What makes a better minibinder for RutF

The target is FMN reductase (NADH) RutF: MNSKIMSVQSSHAVAQLAQSFQITADEKQIEMDQATFRQGMSNLGAAVNVITTHGEAGQAGFTASAVCSVTDSPPTLLVCLNRSASVFETFKTNKVLCVNTLAAHQTELSNIFGGKTPMSERFSRGTWSTLSTQAPVLEDALVSFDCEVVQSMSVGSHDVLICQVKAMKKNEGQNALMYFNRTYCEPQPMY

The starting minibinder is: DPDFFDGFDDDLAFVLAIVNSFGDDTTEEEFEEMIEEVRERFKDNPEAVDFITNILEMKMEQQR

This is the structural model for those sequences.
């Protein structure tokens, strides 16, 4: 059994178990509130990215962890964009973006793009260039994926953006910045 | 205290979990189970079903 499949099956098994305790099902769902769910989700370690755009609607960027591969033919990833975020309309209008996966030392950039720093000041830190699109590329990121947005769909509070990778830049000798259990960390090889 | 790291609602979290669980050895049976779960969860939103199942189909096609 694939471990990724087992994780999905484990989540469904928990839901099925809650159904099998029908006398306590309502009590189980009450205990599984948003705060409890968010606490559980904080244990899914994720790379930290600064996602950037530039174009007709101007320049913007935000910190995100919800980036997934979709397919390698053609190279495609997805990005989740909160509809209530101040940058939402800029990204939706420009239809290009760069996923800048941060290196372990770049916590300051993560906080700048994920916090309250005014957009006009965010790009004053770091060194930025371009590859194939107008989207800002962080020169010393762990890896940058320069993309065109080819499709989107609203799911819950976010739009899921399907992004075709047009160019990529990788920097050797860097460790990843991760977010795990509500704190920044970096991976260590087990071997 | 930004929500960028853990501010996902239940529907988005489900989608991310199912897309991330897709592996190199996902069986045809497991794939069909995933499709049915998406159809049931989003049964009132056929556009979302089509979108999400298309992502899963693209991932399965890459395996084949």

Every structure and every effect on binding below is a computational prediction, and none has been measured.

Problem: With D6Y+D24N, is binding to the target tightened or loosened?

Solution: Loosened, the prediction says, so the starting design remains the baseline. Binder Asp6, in the opening loop, forms a salt bridge with target Arg182. Tyrosine instead lies against target Ser42 and Tyr179, and the binder shifts. Position 24 makes no lasting contact either way, so the lost charge pair is the likelier cause.

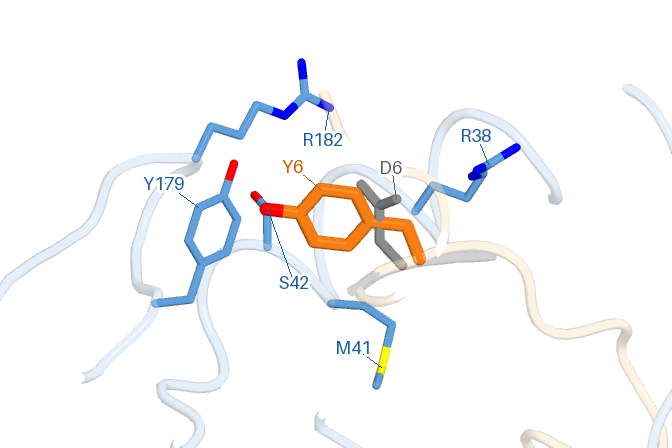
D6Y near target Ser42, Tyr179 and Arg182, with the old side chain gray, the new one orange and target residues blue. Here and below, any dashes link polar atoms that lie close in one sampled model; some don't hold up in repeat predictions, and the text doesn't count them.

Problem: Would you expect F4M+L12I to help this binder engage the target?

Solution: Yes, it is predicted to help, and both substitutions enter the baseline. Binder Met4 keeps the phenylalanine's contacts with target Thr63 and Gly114 but leaves Phe62. In the first helix, Ile12 keeps target Cys80 and His158 and adds Val155. The binder resettles, bringing its Phe5 against target Tyr184. A snugger hydrophobic fit may explain the gain.

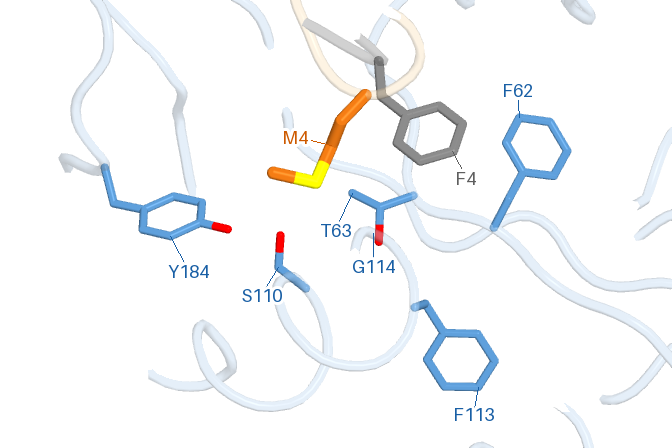
F4M near target Phe62, Thr63 and Gly114.

Problem: Suppose we introduce D3E+F5Y. What happens to binding?

Solution: Predicted binding decreases, and the baseline stays. Binder Asp3 hydrogen-bonds to target Asn82, which the longer glutamate fails to do. Binder Phe5 nestles among target Val48, Thr63, Ser65, Tyr179 and Tyr184, whereas tyrosine retains only Tyr179 as the binder moves. That pocket may lack room for a hydroxyl.

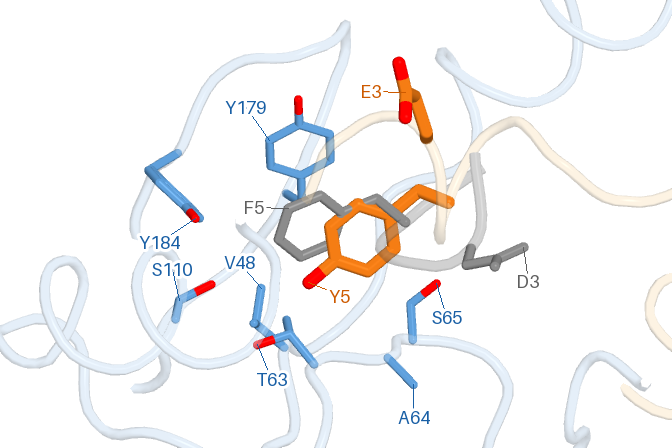
F5Y and D3E, with target Val48, Thr63, Ser65 and Tyr179.

Problem: Could F5M+K59W boost the binder's hold on the target?

Solution: No, predicted binding falls sharply, and we keep the baseline. The variant cannot be placed reliably. It gives up the ring of binder Phe5 and the amine of Lys59, in the third helix, which hydrogen-bonds to the backbone of target Ser69. Either loss could matter.

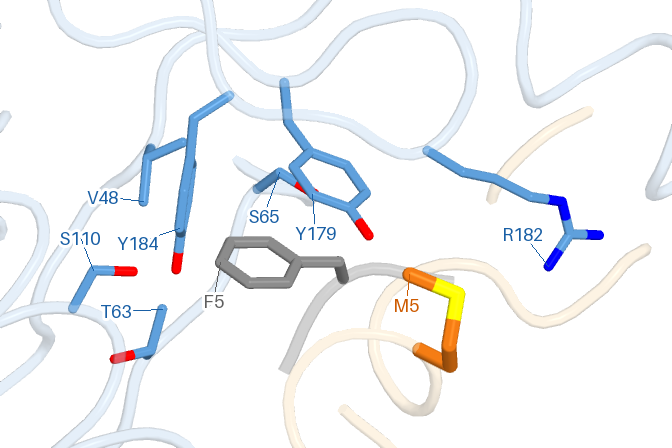
F5M near target Val48, Tyr179 and Tyr184.

Problem: Does N20R+Q62S tighten or loosen binding?

Solution: It tightens predicted binding and becomes the baseline. Binder Asn20, in the first helix, only grazes target Cys68. Arginine is long enough to lie against it and hydrogen-bond to the backbone of target Ser65. Binder Ser62 packs less than glutamine but preserves the hydrogen bond to target Thr71. The arginine's reach is a plausible source of the gain.

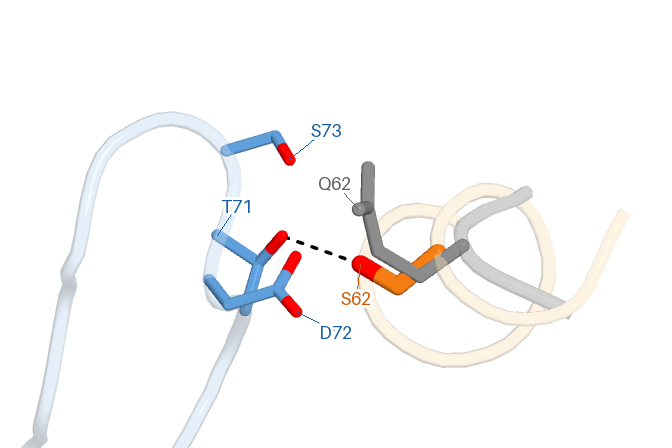
Q62S near target Thr71 and Asp72.

Problem: Should I12L+E40D help the binder engage?

Solution: No, the model expects it to hinder engagement, so the baseline holds. Binder Leu12 meets the same target residues as isoleucine (Cys80, Val155 and His158), and position 40 has no regular partner before or after. The binder shifts, but the contacts do not explain the decline.

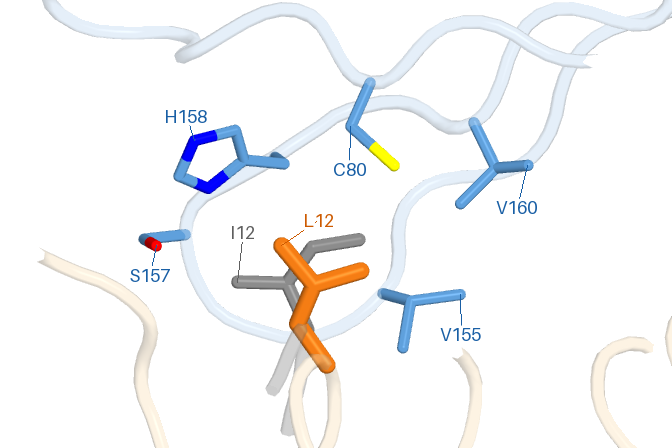
I12L near target Cys80, Val155 and His158.

Problem: What happens to binding if we introduce A13L+E37Q?

Solution: Predicted binding increases, and both are carried forward. Binder Ala13 has no consistent contact in the baseline, while leucine reaches from the first helix to target Phe37, a natural hydrophobic partner. Binder position 37 stays uninvolved. The opening loop also rearranges, with binder Met4 taking over target Val48 from Phe5 and gaining Ser65 and Tyr179.

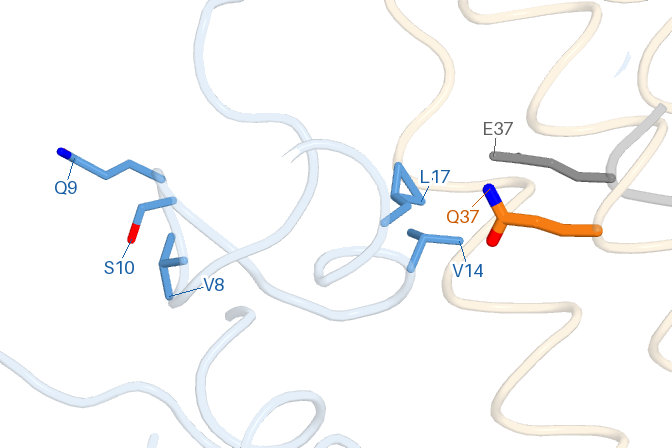
E37Q near target Ser10, Val14 and Leu17.

Problem: Could E30F+K59L strengthen the interaction?

Solution: No, it weakens considerably in the prediction, and the baseline stands. Binder Phe30, in the second helix, finds a new contact with target Val14. Binder Leu59 still touches target Val70 but cannot make lysine's hydrogen bonds to Ser69, and binder Ser62 loses its bond to target Thr71. The added hydrophobic contact apparently cannot replace these polar anchors.

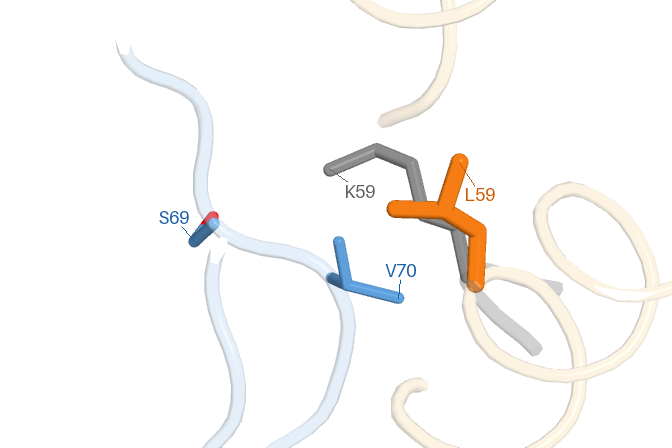
K59L near target Ser69 and Val70.

Problem: With D11E+F51P, is binding tighter or looser?

Solution: Much looser, by the model's account, with no dependable placement, so the baseline stays. Binder Asp11 only brushes target Val155 and Gly156, but Phe51 covers a strand surface formed by target Gln151, Ser152, Met153, Val160 and Ile162. Proline removes that ring and probably disrupts the third helix too.

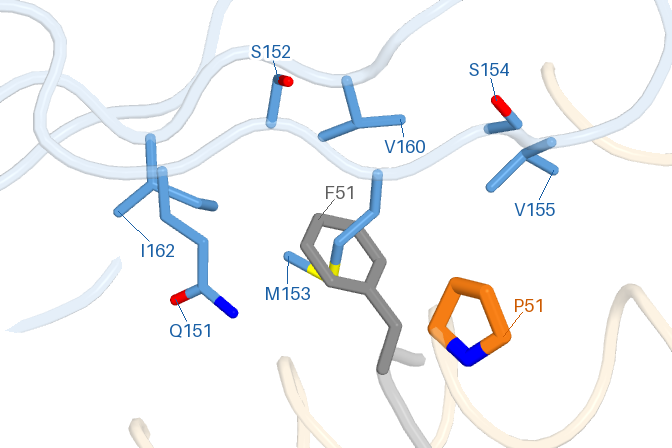
F51P near target Met153, Val160 and Ile162.

Problem: Would you expect L16I+I55K to aid engagement?

Solution: No, predicted engagement suffers badly, and the baseline is unchanged. No convincing complex emerges. Binder Leu16 rests on target Ala66 and Cys80, and binder Ile55 on target Val70, Leu78 and Ile162. Burying lysine's charge in that greasy patch is the likelier problem, though isoleucine's different branching could contribute.

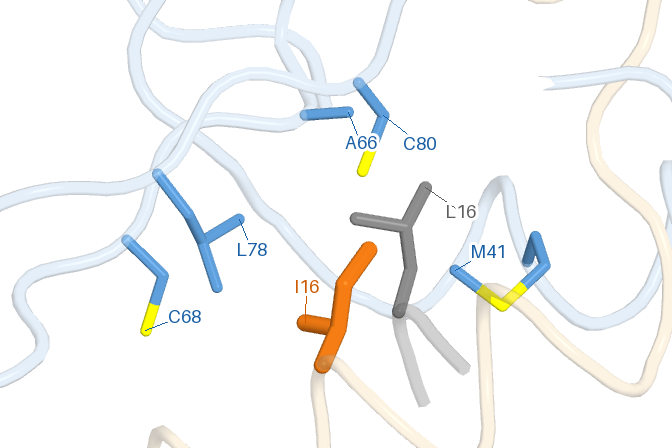
L16I near target Ala66 and Cys80.

Problem: Suppose D11S+F51K goes in. How does binding respond?

Solution: Predicted binding drops steeply, and we keep the baseline. Again the binder's position is uncertain. Lysine suits a helix better than proline does, yet it also fares poorly. With binder position 11 so peripheral, this suggests that target Met153, Val160 and Ile162 need a hydrophobic partner.

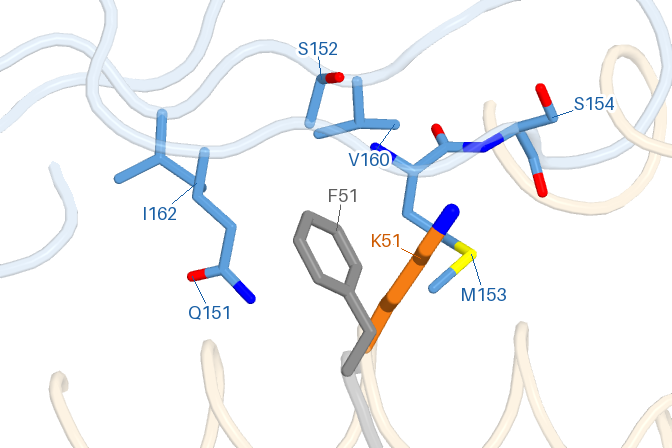
F51K near target Met153, Val160 and Ile162, with the variant laid onto the earlier design's pose.

Problem: Could D9L+A48S boost binding?

Solution: No, a large loss is predicted, with no reliable placement, and the baseline remains. Binder Asp9, just before the first helix, hugs target Gly156 and Ser157 and hydrogen-bonds with the latter. Leucine offers that loop no polar group. Serine, meanwhile, puts a hydroxyl where binder Ala48 skims hydrophobic target Met153. Either mismatch could be responsible.

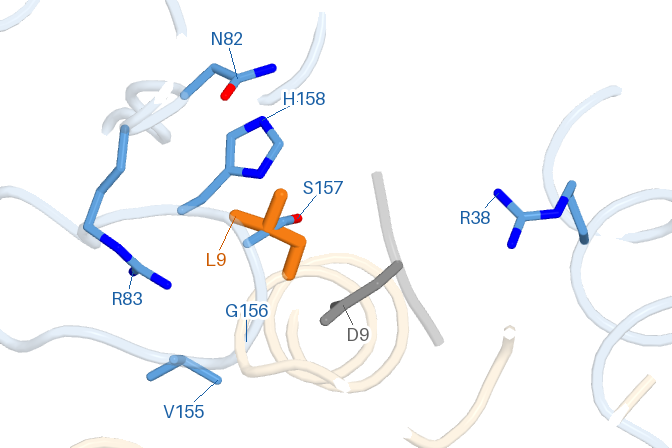
D9L near target Gly156 and Ser157, with the variant laid onto the earlier design's pose.

Problem: Is binding tightened or loosened by D25A+E33P?

Solution: Loosened, according to the prediction, so neither is kept. Neither binder position holds a contact before or after, yet hydrogen bonds vanish elsewhere, from binder Phe8 to target Arg38 and from binder Ser62 to target Thr71. Proline in the second helix may distort the fold that presents those residues.

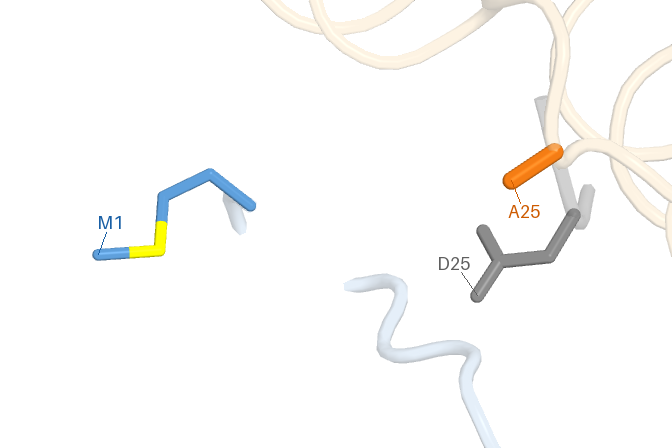
D25A near target Met1.

Problem: Should P2S+D10P help the binder engage the target?

Solution: No, it is expected to hinder engagement greatly, and the baseline stays. Binder Pro2 makes a backbone hydrogen bond to target Tyr179, while serine moves to target Gly114. Binder Asp10 hydrogen-bonds to target Gln34, which proline hardly reaches. The binder shifts and its Phe8 leaves target Cys80, suggesting that the original residues help position the opening loop.

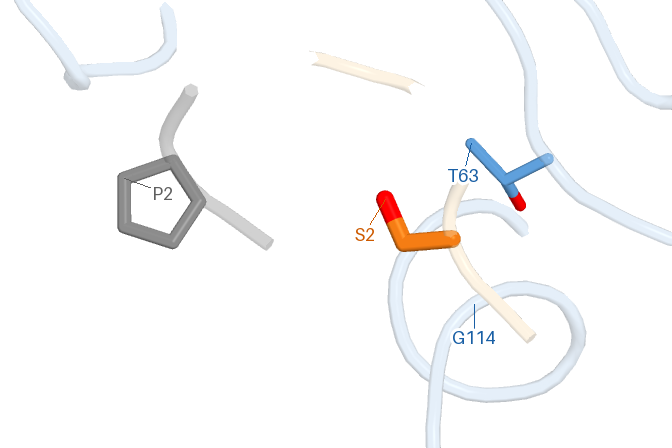
P2S near target Thr63 and Gly114, with the old binder laid onto the new pose.

Problem: What does introducing L13Y+Q37V do to binding?

Solution: Predicted binding decreases markedly, so the baseline holds. Binder Tyr13 keeps target Phe37 and adds Met41, while binder position 37 still has no firm contact. However, the complex rearranges, and binder Met4, Phe5 and Phe8 lose target Val48, Met41 and Cys80 respectively. The larger ring may crowd out the opening loop.

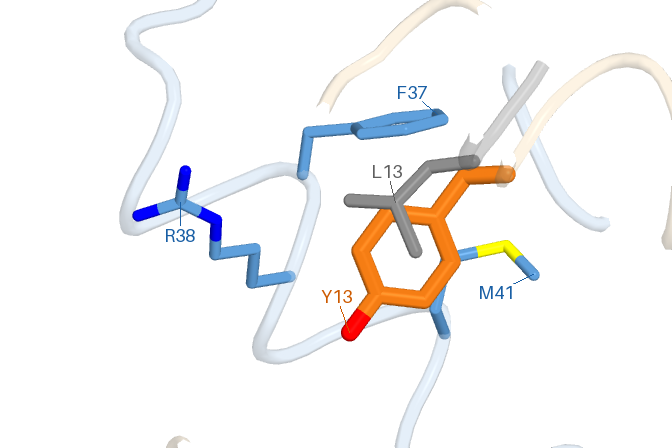
L13Y near target Phe37, Arg38 and Met41.

Problem: Could D9N+E30K improve the binder's grip?

Solution: No, the modelled grip weakens, and neither is kept. Binder Asn9 reproduces aspartate's contacts with target Gly156 and Ser157, and position 30 stays clear of the interface. The contacts offer no explanation, though both substitutions make the binder less negative, which may matter.

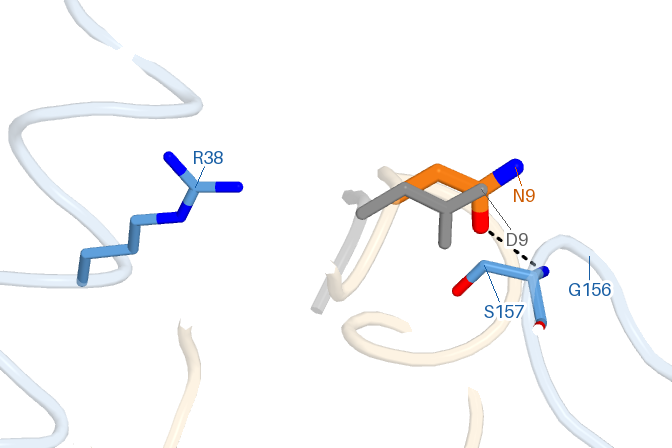
D9N near target Arg38, Gly156 and Ser157.

Problem: With D1G+A48V, does binding tighten or loosen?

Solution: It tightens in the prediction, and this becomes the baseline. Binder position 1 only grazes target Tyr179 as either residue. In the third helix, binder Val48 sits against target Met153, which alanine scarcely reached. The extra hydrophobic bulk plausibly fills a gap beside binder Phe51.

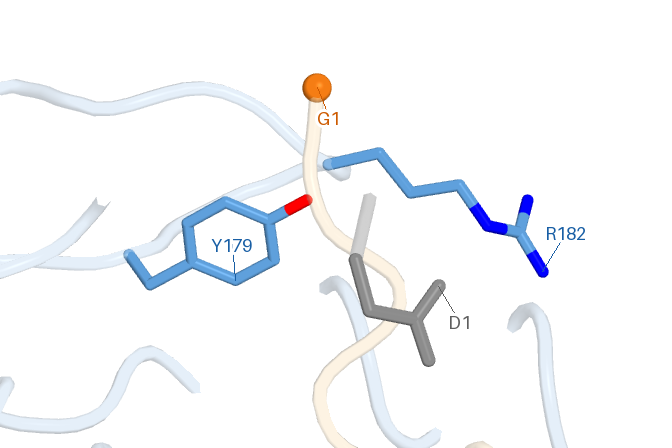
D1G near target Tyr179 and Arg182, with the old binder laid onto the new pose.

Problem: Would you expect M4L+F51W to help engagement?

Solution: No, predicted engagement is much poorer, and the baseline stays. Binder Leu4 keeps methionine's partners and adds a backbone hydrogen bond to target Tyr179. Binder Trp51 covers much the same surface as phenylalanine and hydrogen-bonds to target Gln151. But binder Val48 loses target Met153, and binder Leu16 loses target Cys80. Tryptophan may be too bulky for its neighbors to stay seated.

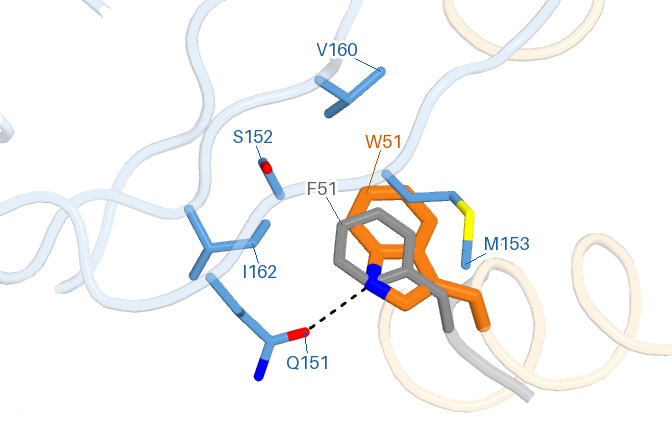
F51W near target Gln151, Met153, Val160 and Ile162.

The best design overall carries D1G+F4M+L12I+A13L+N20R+E37Q+A48V+Q62S. It has a confidently modelled interface and is predicted to bind far better than the start.

Its sequence is: GPDMFDGFDDDILFVLAIVRSFGDDTTEEEFEEMIEQVRERFKDNPEVVDFITNILEMKMESQR

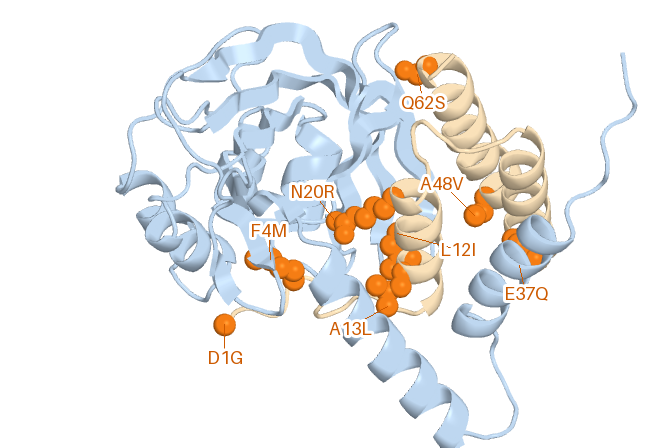
The whole final complex, with the target pale blue, the binder pale orange and side chains that differ from the start as orange spheres.

So what does RutF want from a binder? Substitutions came in pairs, so single-position preferences are inferences, but the predictions favor well-fitted hydrophobic side chains. On the binder's third helix, these are Val48 and Phe51 over target Met153, and Ile55 against target Val70, Leu78 and Ile162. On the first helix, they are Ile12 and Leu16 around target Cys80, and Leu13 on target Phe37. In the opening loop, Met4 sits by target Val48 and Tyr179, Phe5 on target Met41, and Phe8 by target Cys80 and His158.

Around these, the predictions favor hydrogen-bonding side chains: binder Asp9 at target Ser157, Asp10 at Gln34, Arg20 at Ser65, Lys59 at Ser69, and Ser62 at Thr71 and Asp72. They disfavor lysine at binder positions 51 and 55, new prolines in the helices, oversized rings at 13 and 51, and trading polar anchors for hydrophobic residues.